User: The target is a DUF1737 domain-containing protein from Paracoccaceae.

Target sequence: MSTLYRFLSEQDTSAFCHKVSKALAQGWTLYGSPTQSFDATYGVMRCGQAVIKEVAADYTPDMKLGEQ

Starting nanobody, numbered sequentially: QVQLQESGGGLVQAGGSLRLSCAASGTIFNIYWMGWYRQAPGKERELVAGIIDDGRINYADSVKGRFTISRDNAKNTVYLQMNSLKPEDTAVYYCAVYADDPSDPDYSVYYWGQGTQVTVSS

A model of the two together, with the target as the first chain:
């Protein structure tokens, strides 16, 4: 059994909300507070959110975390 | 594929107005952000204005109070109303859209238009 970690990053639009919501629907759990930083190239904030998941398998470096 | 078509450019006298439009067509799932950039000869492309899907807007300082961005989500179209035009606004104007990748909707990508010329004569 292992705890897997993802730091989801996306533009501060509904795209970020969809990315996080999809992870939640796949069984990931929110971890900590979201983050934002300004992206001057597009004039919009960039958001981040850590998520974690408990899985039965041991972590291996070749795992595709979005498919767990 | 998503295609962007700009229209509304042209020649206008200083102090005049133009309205640019950019319609996104093709297989479109979600459009998260729409924006306008411009590139004058010998200069780098710069952000003019951007609008996100919840209505929040960002303007370049050089156009604040003169330009207005808006979007029509039903038509997948972004507009740039340009008032009080100055010769330094002369540039090729490009629209850009941040939307789902139709081949992999888990990812979002930027799409760019071909550009429309705006020329402001004194």
């Amino acid at each position: 059994m292992s705890t897997l970690y993802r730091f989801l990053s996306e533009q501060d639009t509904s795209a970020f909300c969809h990315k996080v919501s999809k992870a939640l629907a796949q069984g990931w759990t929110l971890y900590g507070s979201p983050t934002q930083s300004f992206d001057a190239t597009y004039g919009v904030m960039r958001c981040g959110q850590a998520v974690i998941k408990e899985v039965a398998a041991d972590y291996t470096p070749d795992m595709k975390l979005g498919e767990q | 594929q998503v295609q962007l078509q700009e229209s509304g450019g042209g020649l206008v006298q200083a102090g005049g107005s133009l309205r640019l439009s950019c319609a996104a067509s093709g297989t479109i799932f979600n459009i998260y952000w729409m924006g306008w950039y411009r590139q004058a000869p010998g200069k780098e492309r710069e952000l003019v204005a951007g609008i996100i899907d919840d209505g929040r807007i960002n303007y370049a300082d050089s156009v604040k109070g003169r330009f207005t961005i808006s979007r029509d989500n039903a038509k997948n179209t972004v507009y740039l109303q340009m008032n009080s035009l100055k010769p330094e606004d002369t540039a090729v104007y490009y629209c850009a859209v941040y939307a789902d990748d139709p081949s992999d909707p888990d990812y979002s990508v930027y799409y760019w238009g071909q550009g429309t010329q705006v020329t402001v004569s004194s």

All structures and binding effects here are computed predictions, not measurements.

How do Y32I and D106R alter the nanobody's recognition of the target?

Advisor: Predicted recognition worsens, so the starting design remains the current lead. Its Y32, in CDR1, rests against target T13, S14 and A15, while D106, in CDR3, forms a salt bridge with target K22. The variant has no reliable pose, but a lost ring and two facing positive charges are plausible costs.

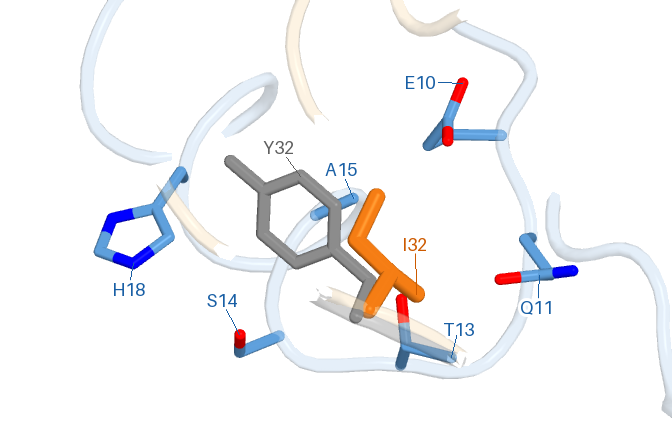
Y32I is overlaid on the earlier pose, with the old side chain gray, the new one orange and target residues, including T13, S14 and A15, blue. Dashes in these pictures mark polar contacts in a single prediction; the text goes by what most predictions agree on, which may be fewer bonds.

User: Which binds more tightly, the Y32F, N58V, Y110S design or the current lead?

Advisor: The current lead, by prediction. Its CDR2 residue N58 touches target G43, and its CDR3 residue Y110 hydrogen-bonds to target Q11 and lies against Y42. Y32F removes only a hydroxyl, but serine at 110 probably reaches neither partner. The variant's placement is uncertain.

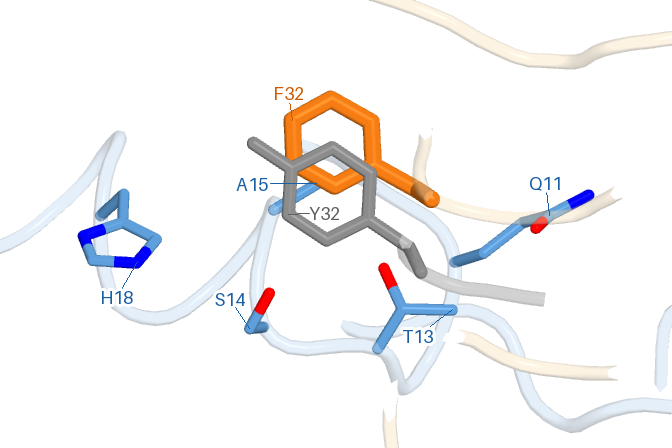
Y32F is shown beside target T13, S14 and A15.

User: Are I52R, R56K and S108K together positive, negative or null for affinity?

Advisor: Negative, as modelled, with no dependable pose. In CDR2, I52 contacts target T13 and V44, while R56 holds target D12 by a salt bridge and a backbone hydrogen bond. S108, in CDR3, only grazes target E10 and A15. Arginine may suit the nonpolar contact poorly, and K56 keeps the charge with fewer ways to hydrogen-bond.

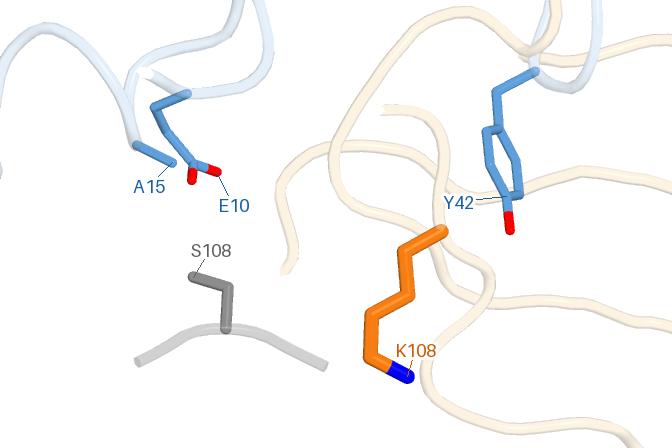
S108K is overlaid near target E10, A15 and Y42.

User: Any binding benefit from Y32F, W33R and N58H?

Advisor: None; they are a predicted liability. W33, in CDR1, lies against target Q11 and Y42 and hydrogen-bonds to the Y42 backbone. Arginine may bury a charge there, but three mutations and an unresolved pose leave the cause open.

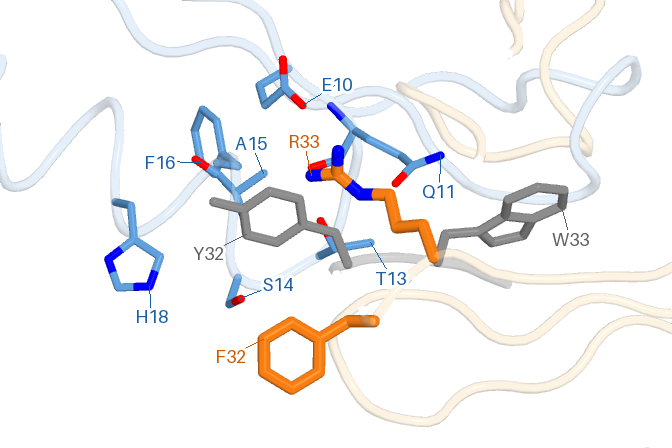
Y32F and W33R are overlaid near target Q11, T13 and S14.

User: What do I31V and W33N do to recognition?

Advisor: It is predicted to worsen. I31, in CDR1, has no lasting target contact. No clear pose emerges, but asparagine is probably too small and polar to replace the ring against target Q11 and Y42.

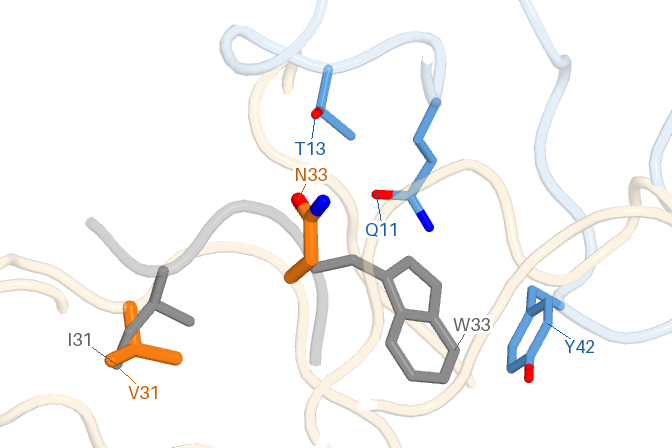
W33N and I31V are overlaid near target Q11, T13 and Y42.

User: Does the Y98L, S108D design or the current lead bind more tightly?

Advisor: The current lead is expected to. Its Y98, in CDR3, hydrogen-bonds to target E10 and sits against E10 and Q11. Leucine cannot make that bond, and the binder's new D108 could repel E10, though the variant's geometry is uncertain.

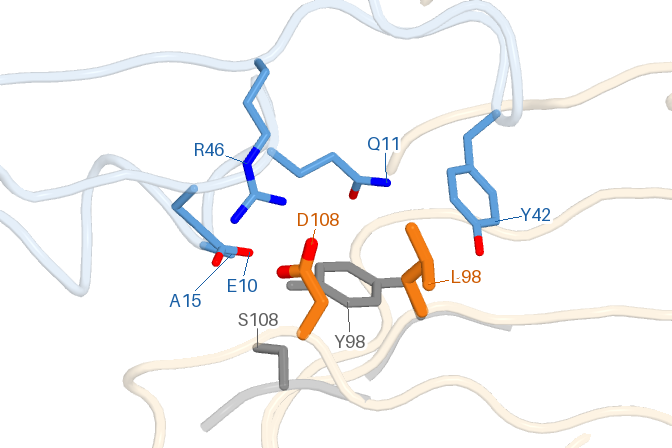
S108D and Y98L are overlaid near target E10, Q11 and R46.

User: How do N58R and D106S rate for affinity?

Advisor: Negative, by prediction, and without a settled pose. Serine cannot form the salt bridge to target K22, and arginine may crowd target G43 where the smaller asparagine fits.

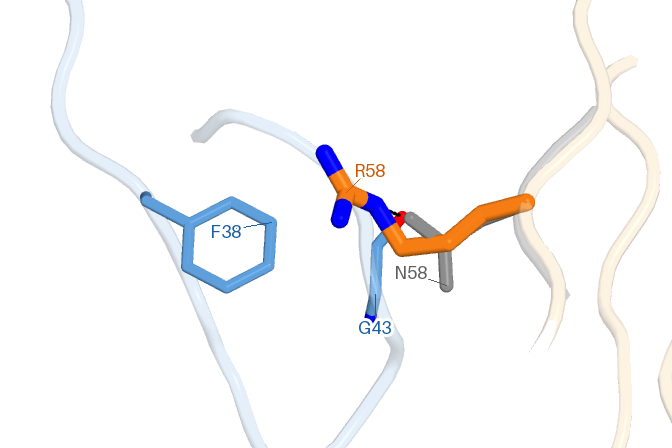
N58R is shown with target F38 and G43.

User: Does binding gain anything from I31V and W33F?

Advisor: Yes, a large predicted benefit, and this design becomes the current lead. Binder V31 still has no steady contact. F33 loses the hydrogen bond to target Y42 and only brushes Q11 and V44. In the framework, however, Y37 moves its hydrogen bond from the backbone of target T41 to that of Y42, L47 gains contact with target G43, and W112 meets target Y42.

The smaller ring may let the framework settle closer. The earlier I31V, W33N design differs only at 33, so phenylalanine is favored over asparagine there, but the contribution of I31V is unknown.

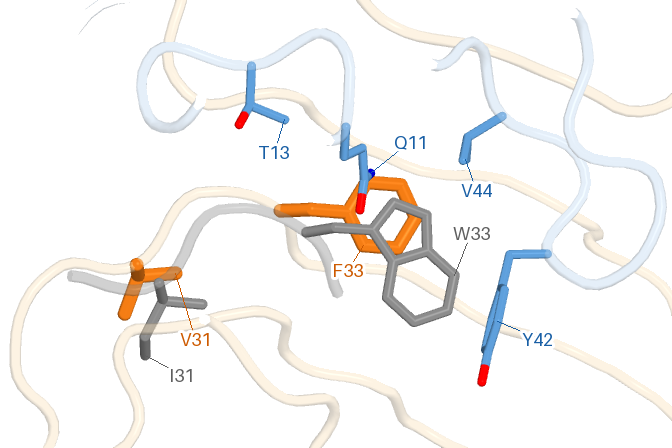
W33F and I31V are shown with target Q11, Y42 and V44.

User: How do F33N, D53S and Y110R affect recognition?

Advisor: Modelled recognition worsens sharply, leaving no trustworthy pose. D53, in CDR2, hydrogen-bonds to both the backbone and side chain of target S14. Serine may not manage both, and the other mutations remove two rings near target Q11.

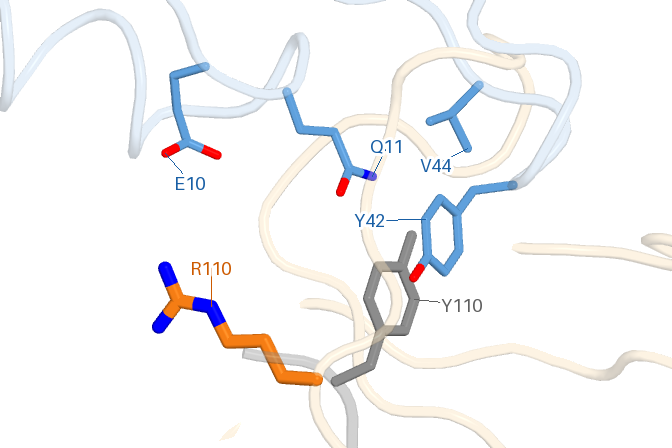
Y110R is overlaid near target Q11, Y42 and V44.

User: Compare the D53A, S108K design with the current lead: which binds better?

Advisor: The current lead, by a wide predicted margin. Alanine cannot hydrogen-bond to target S14, and lysine adds bulk where serine skims target E10 and A15. With the variant poorly placed, either could matter.

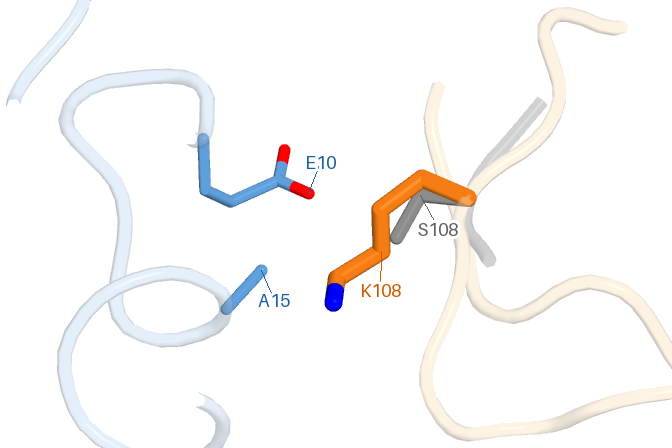
S108K is overlaid near target E10 and A15.

User: Rate Y32I, F33W and D53Q for affinity.

Advisor: Strongly negative, as computed. The pose is unclear, but isoleucine probably covers less of target T13 to A15, tryptophan may undo the framework's new contacts, and glutamine may overshoot target S14.

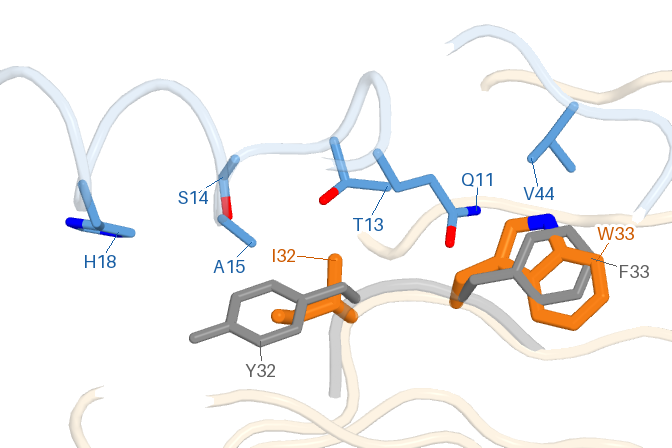
Y32I and F33W are overlaid near target Q11, S14 and V44.

User: Any benefit to binding from R56I and Y98H?

Advisor: None; a large loss is predicted, with no firm pose. Isoleucine gives up the charge pairing with target D12, and the shorter histidine may fail to reach target E10.

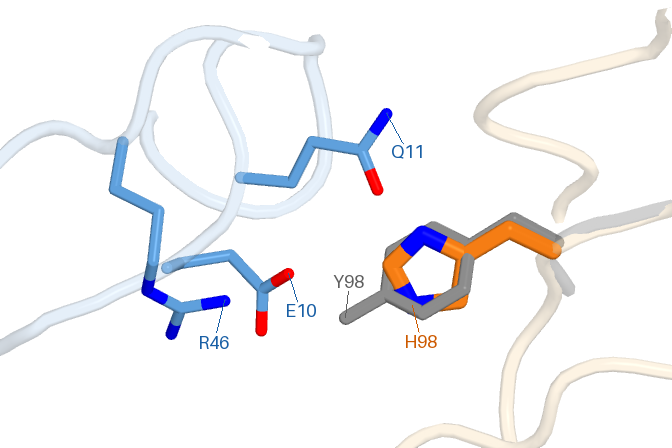
Y98H is overlaid near target E10, Q11 and R46.

User: How does recognition respond to Y32S, F33W and D53T?

Advisor: It falls steeply in the prediction, and the binder has no clear placement. Serine removes the ring covering target T13 to A15, threonine lacks the carboxylate that holds target S14, and the bulkier tryptophan returns. Each could contribute.

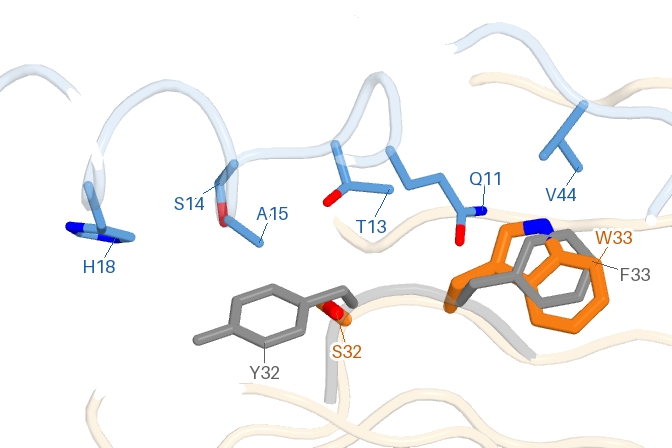
Y32S and F33W are overlaid near target T13, S14 and A15.

User: Which holds the target better, the Y32N, Y110L design or the current lead?

Advisor: The current lead is predicted to, by far. The variant, whose pose is doubtful, loses the rings against target T13 to A15 and Y42, along with the hydroxyl at 110. Leucine's hydrophobicity probably cannot replace both the packing and the bond to target Q11.

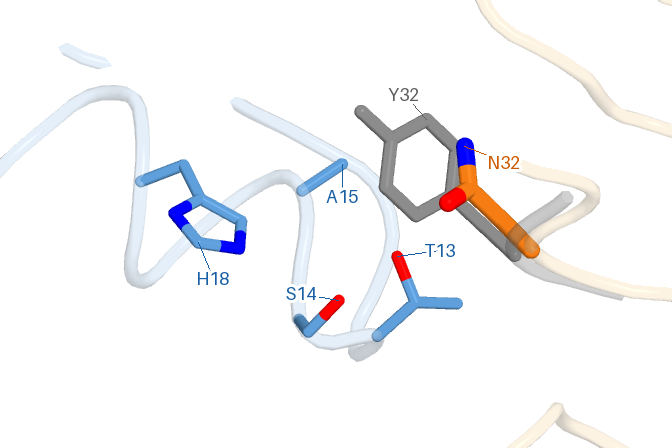
Y32N is overlaid near target T13, S14 and A15.

User: Are D53N, Y98N and Y110F positive, negative or null for affinity?

Advisor: Strongly negative, as modelled. Each alters a hydrogen-bonding group, facing target S14, E10 and Q11 respectively. D53N and Y110F roughly preserve shape, but Y98N also removes a ring, so without a reliable pose, polar and packing effects cannot be separated.

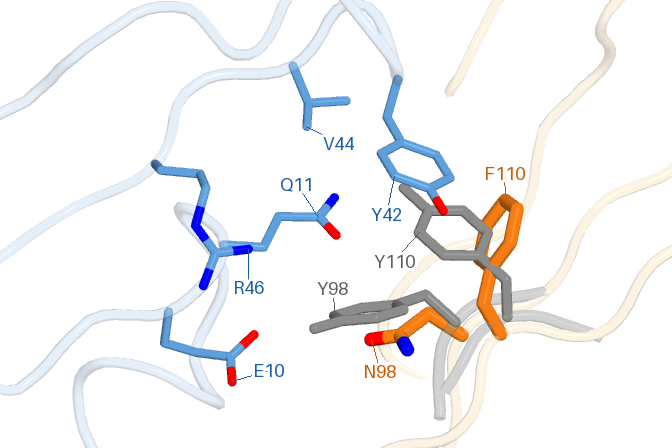
Y98N and Y110F are overlaid near target E10, Q11 and Y42.

User: Do I52M, D53Y and Y110N bring any binding benefit?

Advisor: No, they are a major predicted liability, with no convincing pose. Methionine is more flexible than the isoleucine against target T13, tyrosine may be too bulky beside target S14, and asparagine probably cannot span target Q11 and Y42.

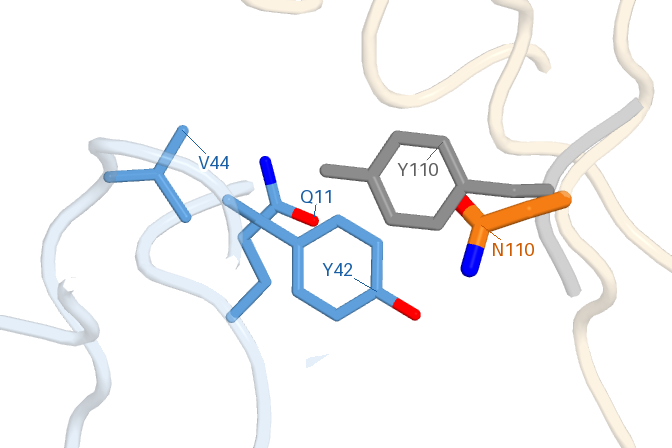
Y110N is overlaid near target Q11, Y42 and V44.

User: How do F29S, Y32W and M34E change recognition?

Advisor: Predicted recognition improves greatly, and all three CDR1 mutations join the current lead. Binder W32 keeps tyrosine's contacts with target T13, S14 and A15 and also reaches H18, one helical turn along. Positions 29 and 34 have no steady target contact before or after. The broader ring is a plausible cause, but it is not tested alone, and the other mutations could act indirectly.

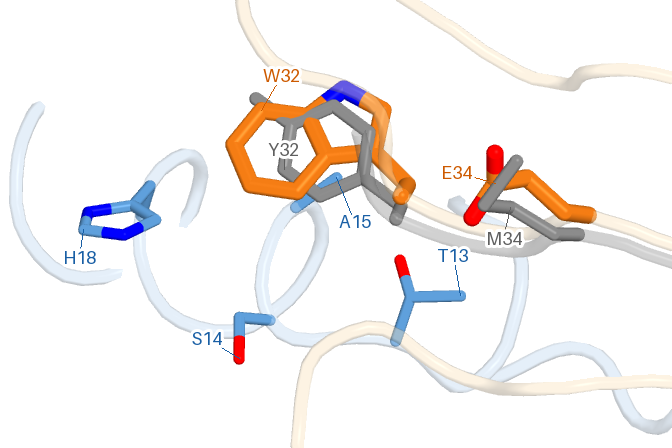
Y32W and M34E are shown with target T13, S14, A15 and H18.

User: Between the I52E, D106T design and the current lead, which binds more tightly?

Advisor: The current lead, by a large computed margin. Binder E52 only grazes target D12 and T13, whereas isoleucine sits against T13, and D12 may repel the new negative charge. Binder T106 keeps just a faint contact with target K22 in place of the salt bridge.

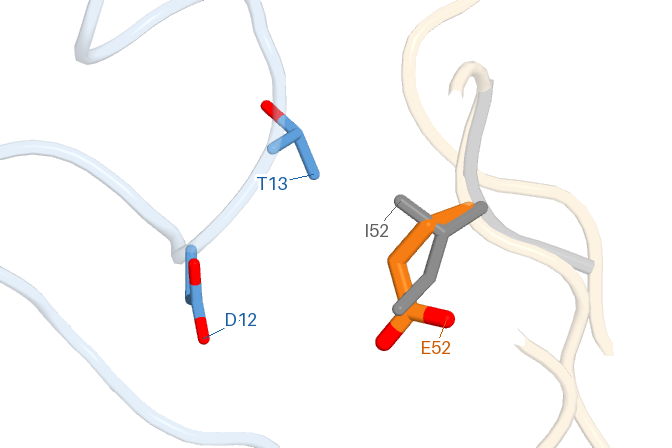
I52E is shown beside target D12 and T13.

User: How do I52Y, Y98W and S108F rate for affinity?

Advisor: Strongly negative, by prediction. All three add bulk, near target T13 at position 52 and target E10 at the others, and Y98W removes the hydroxyl suited to bonding E10. Crowding is plausible, though no dependable pose confirms it.

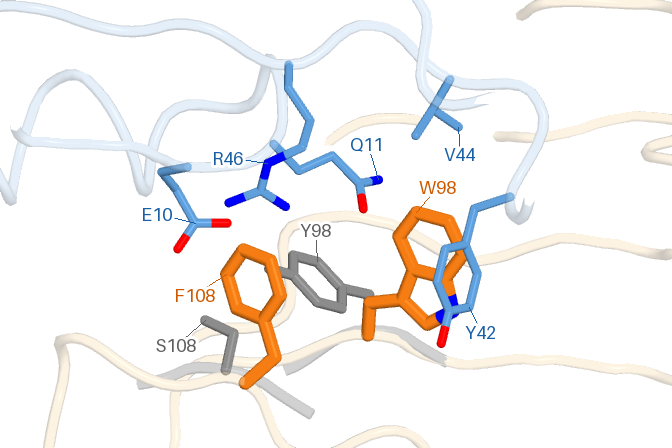
Y98W and S108F are overlaid near target E10, Q11 and Y42.

User: Which design is best overall, and what does this target want from a binder?

Advisor: The best carries F29S, I31V, Y32W, W33F and M34E. It is predicted to bind far better than the start, with a confidently modelled interface.

Final sequence: QVQLQESGGGLVQAGGSLRLSCAASGTISNVWFEGWYRQAPGKERELVAGIIDDGRINYADSVKGRFTISRDNAKNTVYLQMNSLKPEDTAVYYCAVYADDPSDPDYSVYYWGQGTQVTVSS

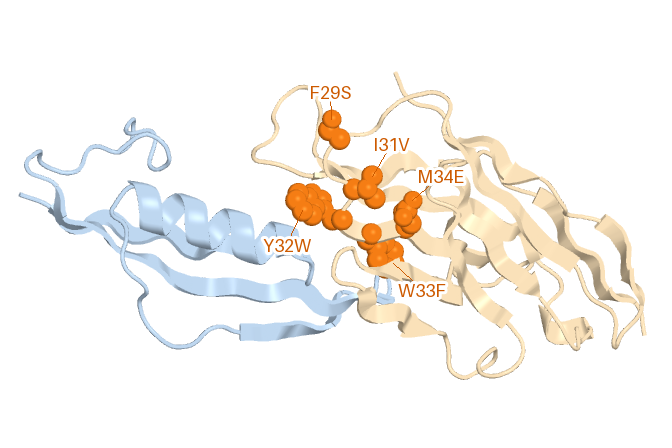
The final complex shows the target in pale blue, the binder in pale orange and the mutated side chains as orange spheres.

The predictions favor a broad aromatic at binder position 32, covering target T13 to A15 and H18, and phenylalanine at 33, which rests against target V44 in the final model. Binder Y37, Y110 and W112 gather around target Y42, while the aliphatic L47 and I52 meet target G43 and T13.

They also favor keeping the polar pairs: binder D53 with target S14, R56 with D12, Y98 with E10, Y110 with Q11 and D106 with K22. Designs that strip the rings, disturb these pairs, or add charge or bulk at binder 52 or 108 fare worse. Because every design combines mutations, these preferences at single positions remain inferences.